Mutational analysis of a nanobody designed against a DUF2383 domain

The starting design was a nanobody that lay against a helical face of a DUF2383 domain-containing protein from unclassified Planctomycetota, making most of its contacts through CDR3. All structures and effects described here were computed from a model of the interface, not measured.

Target sequence: MDAARDPAGSPPRDLARAHRSLVVDMKLALLSEIGARAIYNHLGRHAHDAELESMLGRLNQEGAEVVVRLQDLIRGLGGRPRRTSFRRRAMARILARASRVIGLRPVLRVCLNAEETVERWYGEYHLFLMRLGDRERARTCTELAEIKHLHAQALSAWIQNLPSR

Starting nanobody: QVQLQESGGGLVQAGDSLRLSCAASGRISSNNIMGWFRQAPGKEREFVAASFGIEVYADSVKGRFTISRNNAKNTVYLQMNSLKPEDTAVYYCVASAGSLVMFQLGESPSDYWGQGTQVTVSS

Predicted complex (target, then binder):
């Protein structure tokens, strides 16, 4: 096993410190993923539109895989990932209820913003991991970013086509 | 489209405290990192502190500097205690929609920078 990696540019000087920094960042992404899934779950349970229910169900299911892969990344880098978050699940219930009053569009925009944000983070995790010479984990981050990109496209398309009733 | 305005810089003596403020205007997402970099004369810019759900610090300032954030005001603060002449620099407020690891390197493509505020610590 290589004791140190020395990528080009401004590389971290201590591999263990680099891993700890990335784990901290990835744990924030994990909270966002858990929260988004909870929102999709609650909105889907109460959706009155079959196409919306189907889209939210798909996002929730694909999000479950993203959570597992992100948890595996955190573990492999020496971290202890949370399994769930009661606080984020509670916030998701509140936001889903609020959608009955404020409408779906603002809630879906929150989800879209979160998906785009985490897509950017996974892209930057890829760059950081390539600096460490960790090509396999960097590829995993690219795959996660692509999933988030597709989620953002689906949400954006739905938001643009929402009826103005 | 993000504008950052630093305040609170000045001239102080070694051992003194100083508090910097940075107010953000324009479109700021709750997913934005806010933090501080500094640049001493003749040196490269270096990371000082960042706030995004958690607080991270450069080793050179841990225990002396505290970052805090008021999300309702879109404002970040840097409380600087036990100041040393080595802390003399222009302090820049930075906001970013990117990742925390790339923010600390100063290499996130999503960074927005303030104009800077001078902090001078004399003997």
């Amino acid at each position: 096993m290589d004791a140190a990696r020395d990528p080009a540019g401004s590389p971290p000087r201590d591999l263990a410190r680099a891993h700890r920094s990335l784990v901290v960042d990835m744990k924030l992404a994990l909270l966002s993923e858990i929260g988004a899934r909870a929102i999709y779950n609650h909105l889907g349970r109460h959706a009155h539109d079959a196409e919306l229910e189907s889209m939210l169900g798909r996002l929730n299911q694909e999000g479950a895989e993203v959570v597992v892969r992100l948890q595996d990344l955190i573990r492999g880098l020496g971290g202890r990932p949370r399994r769930t978050s009661f606080r984020r699940r509670a916030m998701a219930r509140i936001l889903a209820r609020a959608s009955r009053v404020i409408g779906l569009r603002p809630v879906l925009r929150v989800c879209l913003n979160a998906e785009e944000t985490v897509e950017r983070w996974y892209g930057e995790y890829h760059l950081f991991l390539m600096r460490l010479g960790d090509r396999e984990r960097a590829r995993t981050c690219t795959e996660l970013a692509e999933i988030k990109h597709l989620h953002a496209q689906a949400l954006s398309a739905w938001i643009q086509n929402l009826p103005s009733r | 489209q993000v504008q950052l305005q630093e305040s609170g810089g000045g001239l102080v003596q070694a051992g003194d405290s100083l508090r910097l403020s940075c107010a953000a205007s324009g479109r700021i997402s709750s997913n934005n990192i806010m933090g501080w970099f500094r640049q001493a004369p003749g040196k490269e810019r270096e990371f000082v502190a960042a706030s995004f759900g958690i607080e991270v610090y450069a080793d050179s300032v841990k225990g002396r500097f505290t970052i805090s954030r008021n999300n309702a005001k879109n404002t970040v603060y840097l409380q600087m205690n036990s100041l040393k002449p080595e802390d003399t620099a222009v302090y820049y407020c930075v906001a970013s929609a990117g990742s925390l690891v790339m923010f600390q390197l100063g290499e996130s493509p999503s960074d927005y920078w303030g104009q800077g505020t001078q902090v001078t610590v004399s003997s």

Numbering is sequential along each chain and follows no antibody scheme. Binder residues 97 to 108 ran across the target's Trp121, Tyr125 and Phe128 and made polar contacts with its Asp25, Arg120, Glu124 and Arg131. From CDR2, Phe52 reached target Leu28 and Trp121, and Asp59 paired with target Arg17.

The first variant changed Ser99 to Asn, Leu100 to Tyr and Ser110 to Lys. Ser99 had sat against target Trp121 and Tyr125 while hydrogen bonding to Glu124, Leu100 had bonded through its backbone to target Asp25, and Ser110 had grazed target Arg120. Computed binding fell sharply, and the nanobody could not be placed reliably. Crowding at position 99 was plausible, but the mutations could not be separated.

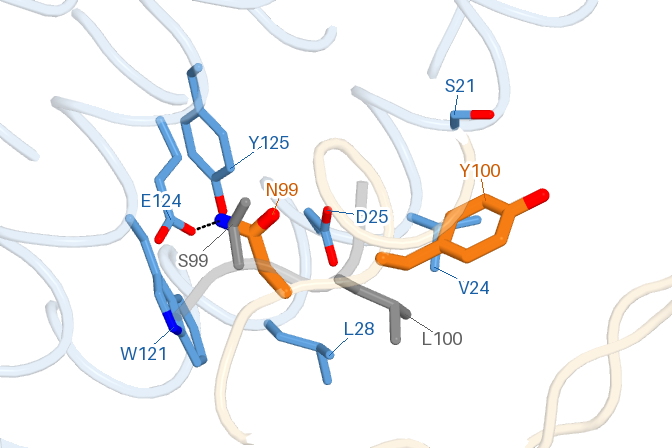
Ser99 to Asn and Leu100 to Tyr near target Asp25, Trp121 and Glu124, with old side chains gray, new ones orange and target residues blue. Throughout, dashed lines are the polar contacts of just the one model drawn; the discussion ignores those that don't recur across predictions.

Binder Leu105, which rested on target Phe128 and Arg131, was mutated to Trp. Predicted binding was reduced. The indole kept Phe128 but exchanged Arg131 for target Pro11, and binder Asp59 lost its salt bridge, suggesting that the larger ring shifted the nanobody.

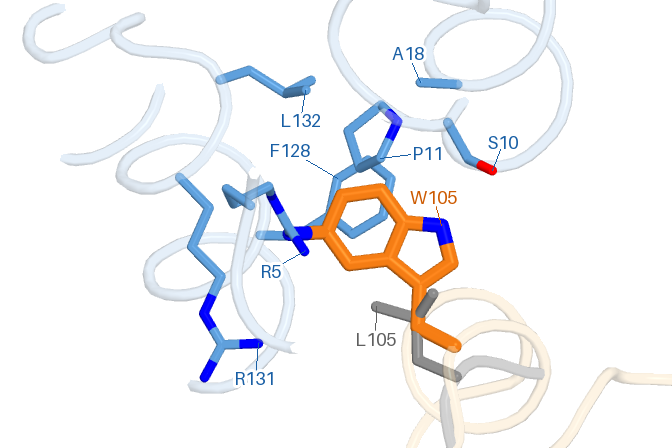
Leu105 to Trp beside target Pro11, Phe128 and Arg131.

Mutating Leu105 to Asp put a charge at the same site. The modelled interface deteriorated severely, leaving no dependable pose. Although target Arg131 was nearby, a short carboxylate was probably a poor substitute for hydrocarbon against Phe128.

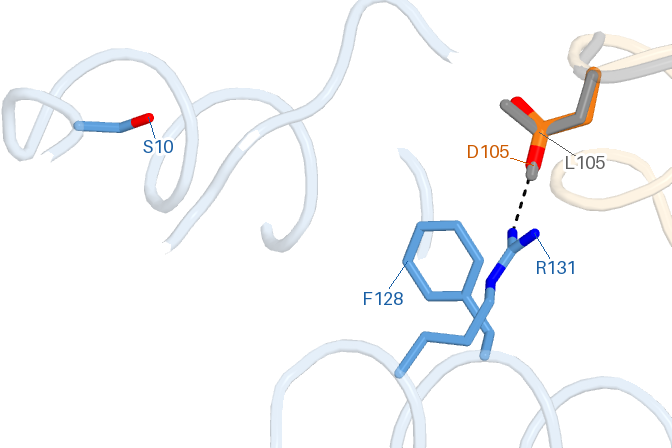
Leu105 to Asp beside target Phe128 and Arg131.

Binder Gly98, whose backbone hydrogen bonded to target Trp121, was changed to Arg. By the model, this variant was less likely to bind. Arg98 formed a salt bridge with target Glu124, but binder Ser99 lost target Tyr125 and binder Met102 lost target Leu127 and Phe128. The new charge pair apparently came at the expense of neighbouring packing.

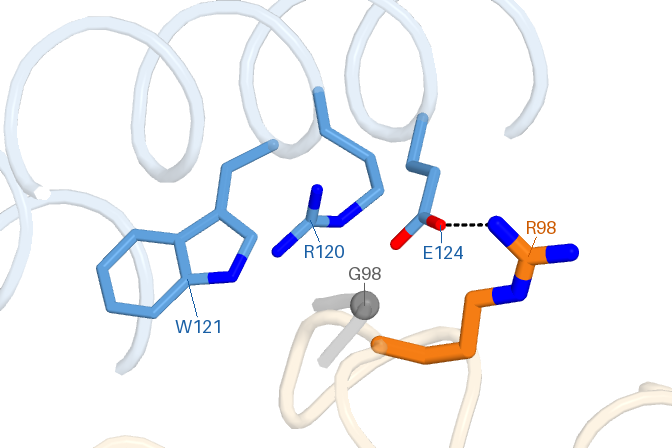
Gly98 to Arg with target Arg120, Trp121 and Glu124.

Val101 to Phe altered a binder residue nestled among target Ser21, Leu22, Asp25, Tyr125 and Phe128. Computed binding went down steeply. No convincing complex emerged, perhaps because the space between the helices could not hold a phenyl ring.

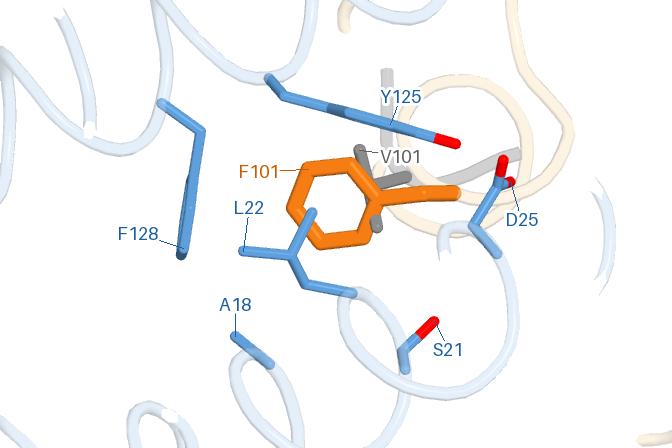
Val101 to Phe among target Leu22, Asp25, Tyr125 and Phe128.

Another variant combined Gly98 to Glu, Val101 to Thr and Ser110 to Asp, at positions that had met target Trp121, the space between the helices and, faintly, Arg120. Predicted binding was greatly reduced and the pose was uncertain. Added acids near target Glu124, or a hydroxyl in a largely nonpolar site, could have contributed.

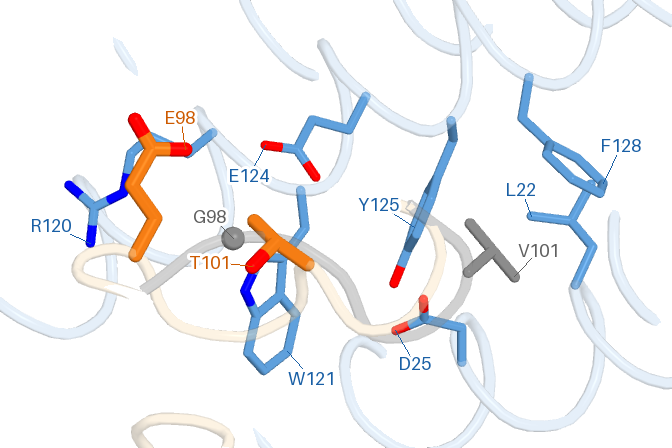
Val101 to Thr and Gly98 to Glu, laid onto the earlier pose, near target Asp25, Trp121 and Glu124.

Binder Ser99, hydrogen bonded to target Glu124 beside Trp121 and Tyr125, was then mutated alone to Val. The model found binding far less likely and gave no trustworthy placement. Valine lacks the hydroxyl and adds a branch, so the site probably depended on serine's hydrogen bond, its small size, or both.

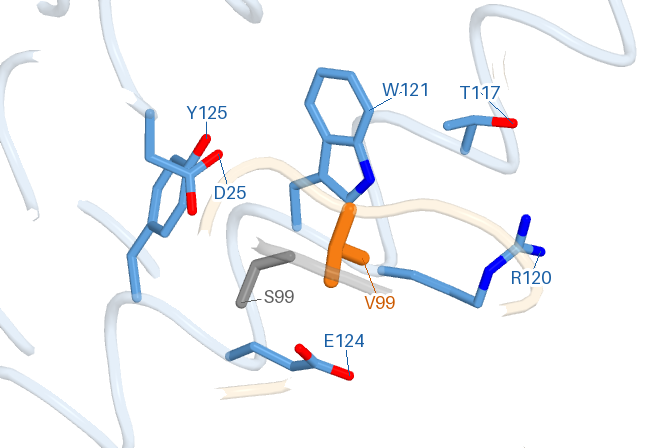
Ser99 to Val, laid onto the earlier pose, with target Trp121, Glu124 and Tyr125.

Ser99 to Arg, Leu100 to Phe and Ser108 to Ala replaced two binder serines that bonded to target Glu124 and a leucine lying on target Asp25. The modelled interface was much poorer, with no contacts that could be trusted. Removing both hydroxyl partners of Glu124 was one possible cause, and added bulk another.

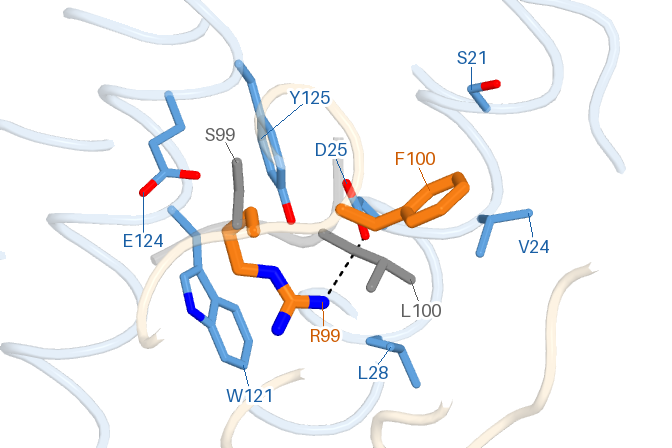
Ser99 to Arg and Leu100 to Phe near target Asp25, Trp121 and Glu124.

Phe52 to Asn, Leu100 to Pro and Ser108 to Thr came together. Phe52 had touched target Leu28 and Trp121, while the others had bonded to target Asp25 and Glu124, respectively. Computed binding dropped heavily, and the pose was unresolved. Proline has no backbone NH to offer Asp25, which may have mattered, although its effect was not isolated.

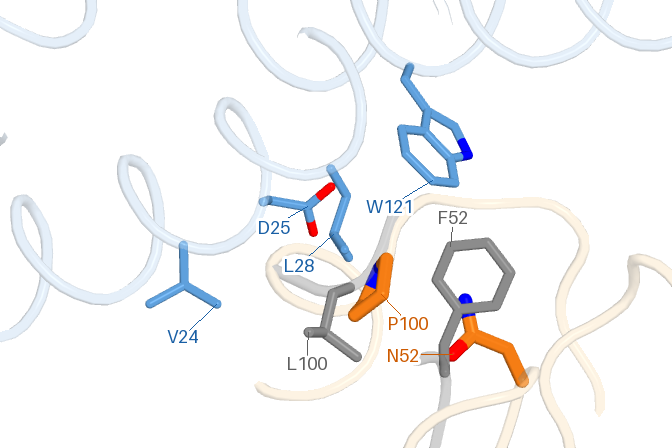
Leu100 to Pro and Phe52 to Asn near target Asp25, Leu28 and Trp121.

Val101 to Phe was next joined by Ala97 to Ser and Pro109 to Glu. Val101 had sat between the helices, Ala97 had made a backbone bond to target Arg120, and Pro109 had skimmed target Glu124. Predicted binding was far weaker, without a reliable pose. Phe101 alone had done likewise and could have accounted for this.

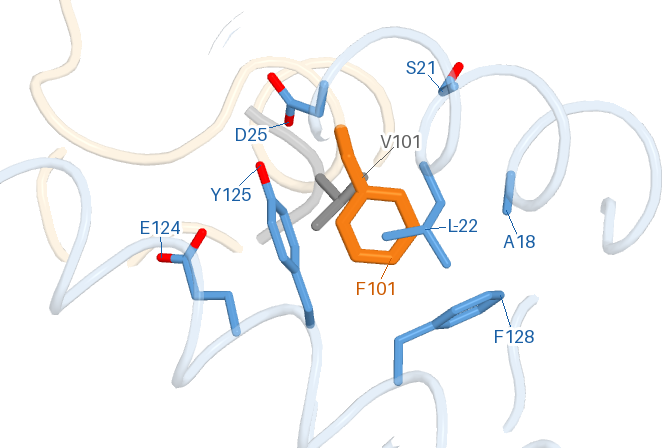
Val101 to Phe with target Ser21, Asp25, Glu124 and Phe128.

Binder Phe52, lying against target Leu28 and Trp121, was shortened to Val. The modelled interface improved, and this variant replaced the start as the best design so far. Val52 only brushed Leu28, and binder Met102 lost target Leu127, so the contacts did not explain the gain.

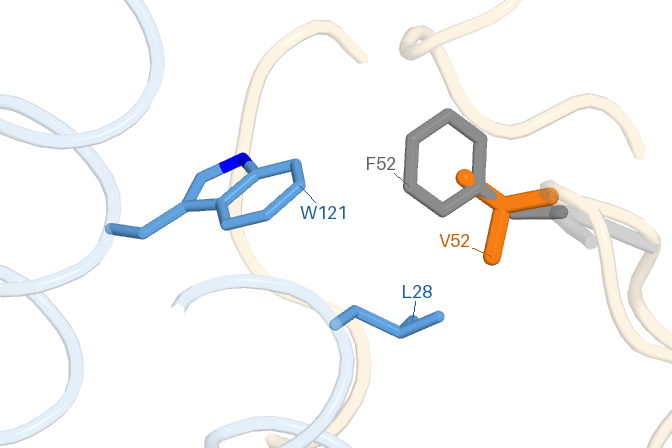
Phe52 to Val beside target Leu28 and Trp121.

On that background, Ser29 in CDR1, which scarcely reached target Asn113, was mutated to Arg. Computed binding went up, and the mutation was kept. Arg29 lay against Asn113, its length presumably spanning a gap that serine could not.

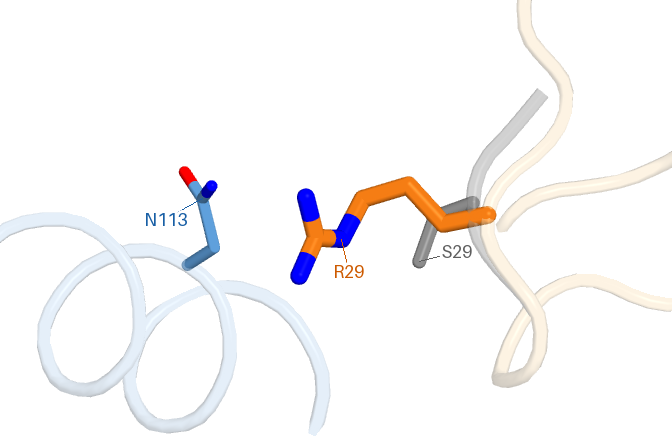
Ser29 to Arg beside target Asn113.

Ser99 to Asp, Leu100 to Glu and Val101 to Leu changed the binder segment that hydrogen bonded to target Glu124 and Asp25. Against the best design so far, predicted binding was much reduced, and no clear pose remained. Repulsion between the new acids and those target carboxylates seemed likely, though Leu101 might also have crowded its site.

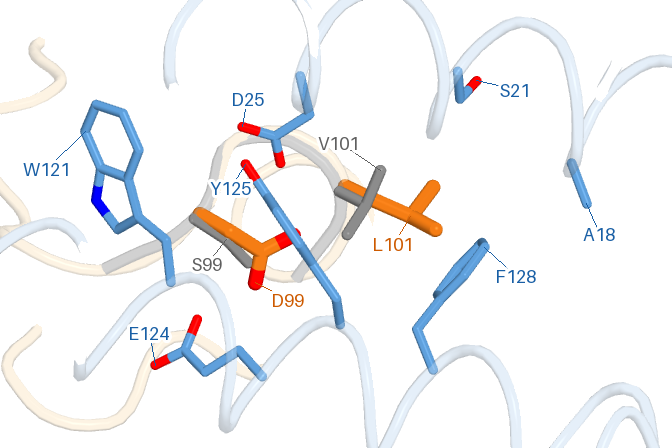
Val101 to Leu and Ser99 to Asp, laid onto the earlier pose, near target Asp25, Glu124 and Phe128.

Val52 to Leu, Ala97 to Leu and Ser110 to Pro were introduced together. In the best design so far, Val52 contacted target Leu28, Ala97 made backbone bonds to target Arg120 and Trp121, and Ser110 lightly touched that arginine. The model judged this variant more likely to bind, and all three mutations were carried forward. Leu52 rested on Trp121 and Leu97 on Arg120, keeping the backbone bond to Trp121, while Pro110 made no persistent contact. Binder Ser99 gained a hydrogen bond to target Asp25, and binder Leu100 and Val101 reached target Leu28 and Val24, although the Asp59 salt bridge and some packing on target Glu124 and Asp25 disappeared. Better nonpolar coverage may have reseated the loop, but no single mutation could be credited.

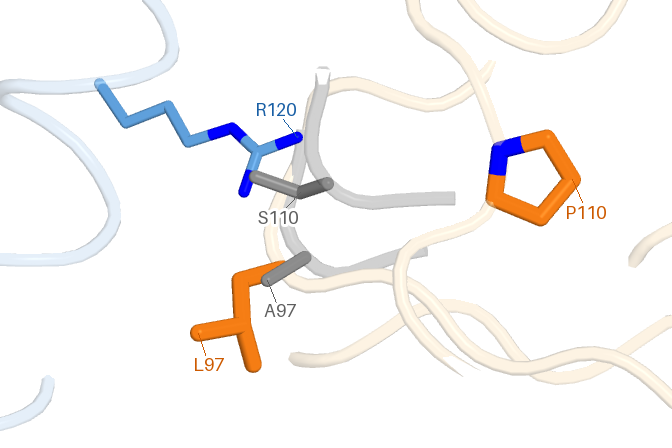
Ala97 to Leu and Ser110 to Pro with target Arg120.

Binder Ser96, in marginal contact with target Arg120, was mutated to Thr. The modelled interface deteriorated markedly. Thr96 touched Arg120 just as lightly, but binder Val101 lost target Val24, and binder Met102 lost target Leu22 and its backbone bond to Asp25. Binder positions 52, 99 and 101 gained other packing, so the extra methyl may have acted indirectly by rearranging the loop.

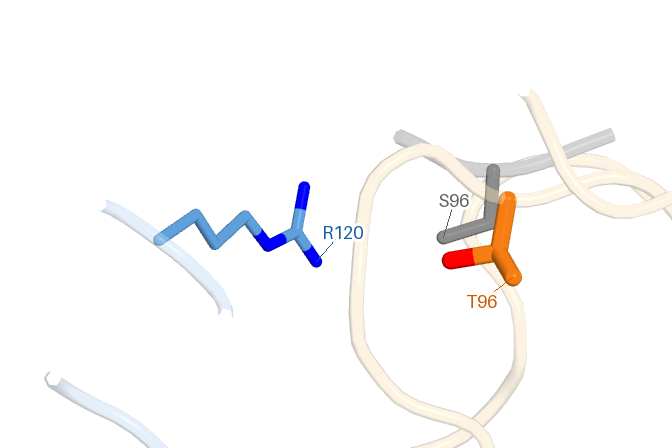
Ser96 to Thr beside target Arg120.

The best design overall therefore carried Ser29 to Arg, Phe52 to Leu, Ala97 to Leu and Ser110 to Pro. Its predicted binding was far better than that of the start, and its interface was modelled with confidence.

Final nanobody: QVQLQESGGGLVQAGDSLRLSCAASGRIRSNNIMGWFRQAPGKEREFVAASLGIEVYADSVKGRFTISRNNAKNTVYLQMNSLKPEDTAVYYCVASLGSLVMFQLGESPPDYWGQGTQVTVSS

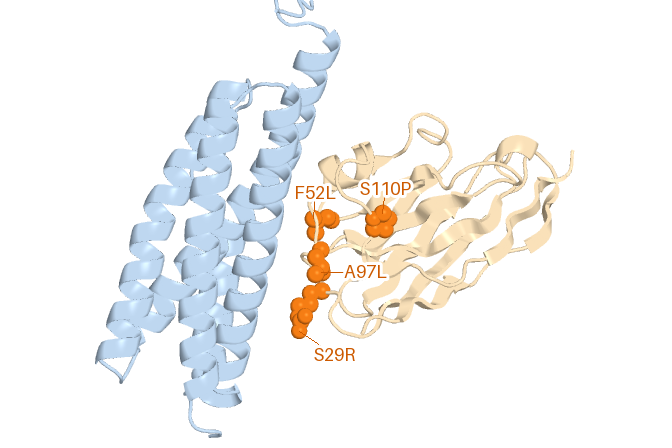
The final complex, with the target pale blue, the binder pale orange and side chains that differ from the start as orange spheres.

For this target, the predictions favored a compact CDR3 core: glycine at 98, serine at 99 bonding to target Asp25 and Glu124, valine at 101, and a backbone from 100 to 102 free to bond to Asp25. Nonpolar binder Met102 and Leu105 covered target Phe128, while binder Glu107, Ser108 and Asp111 met target Arg131, Glu124 and Arg120, respectively. Around that core, the predictions favored an aliphatic residue at 52, arginine at 29 and, as part of a combined change, leucine at 97 with proline at 110. They disfavored large side chains at 98 and 101, branching at 96 or 99, Trp or Asp at 105, and combinations that placed acids near the target's carboxylates.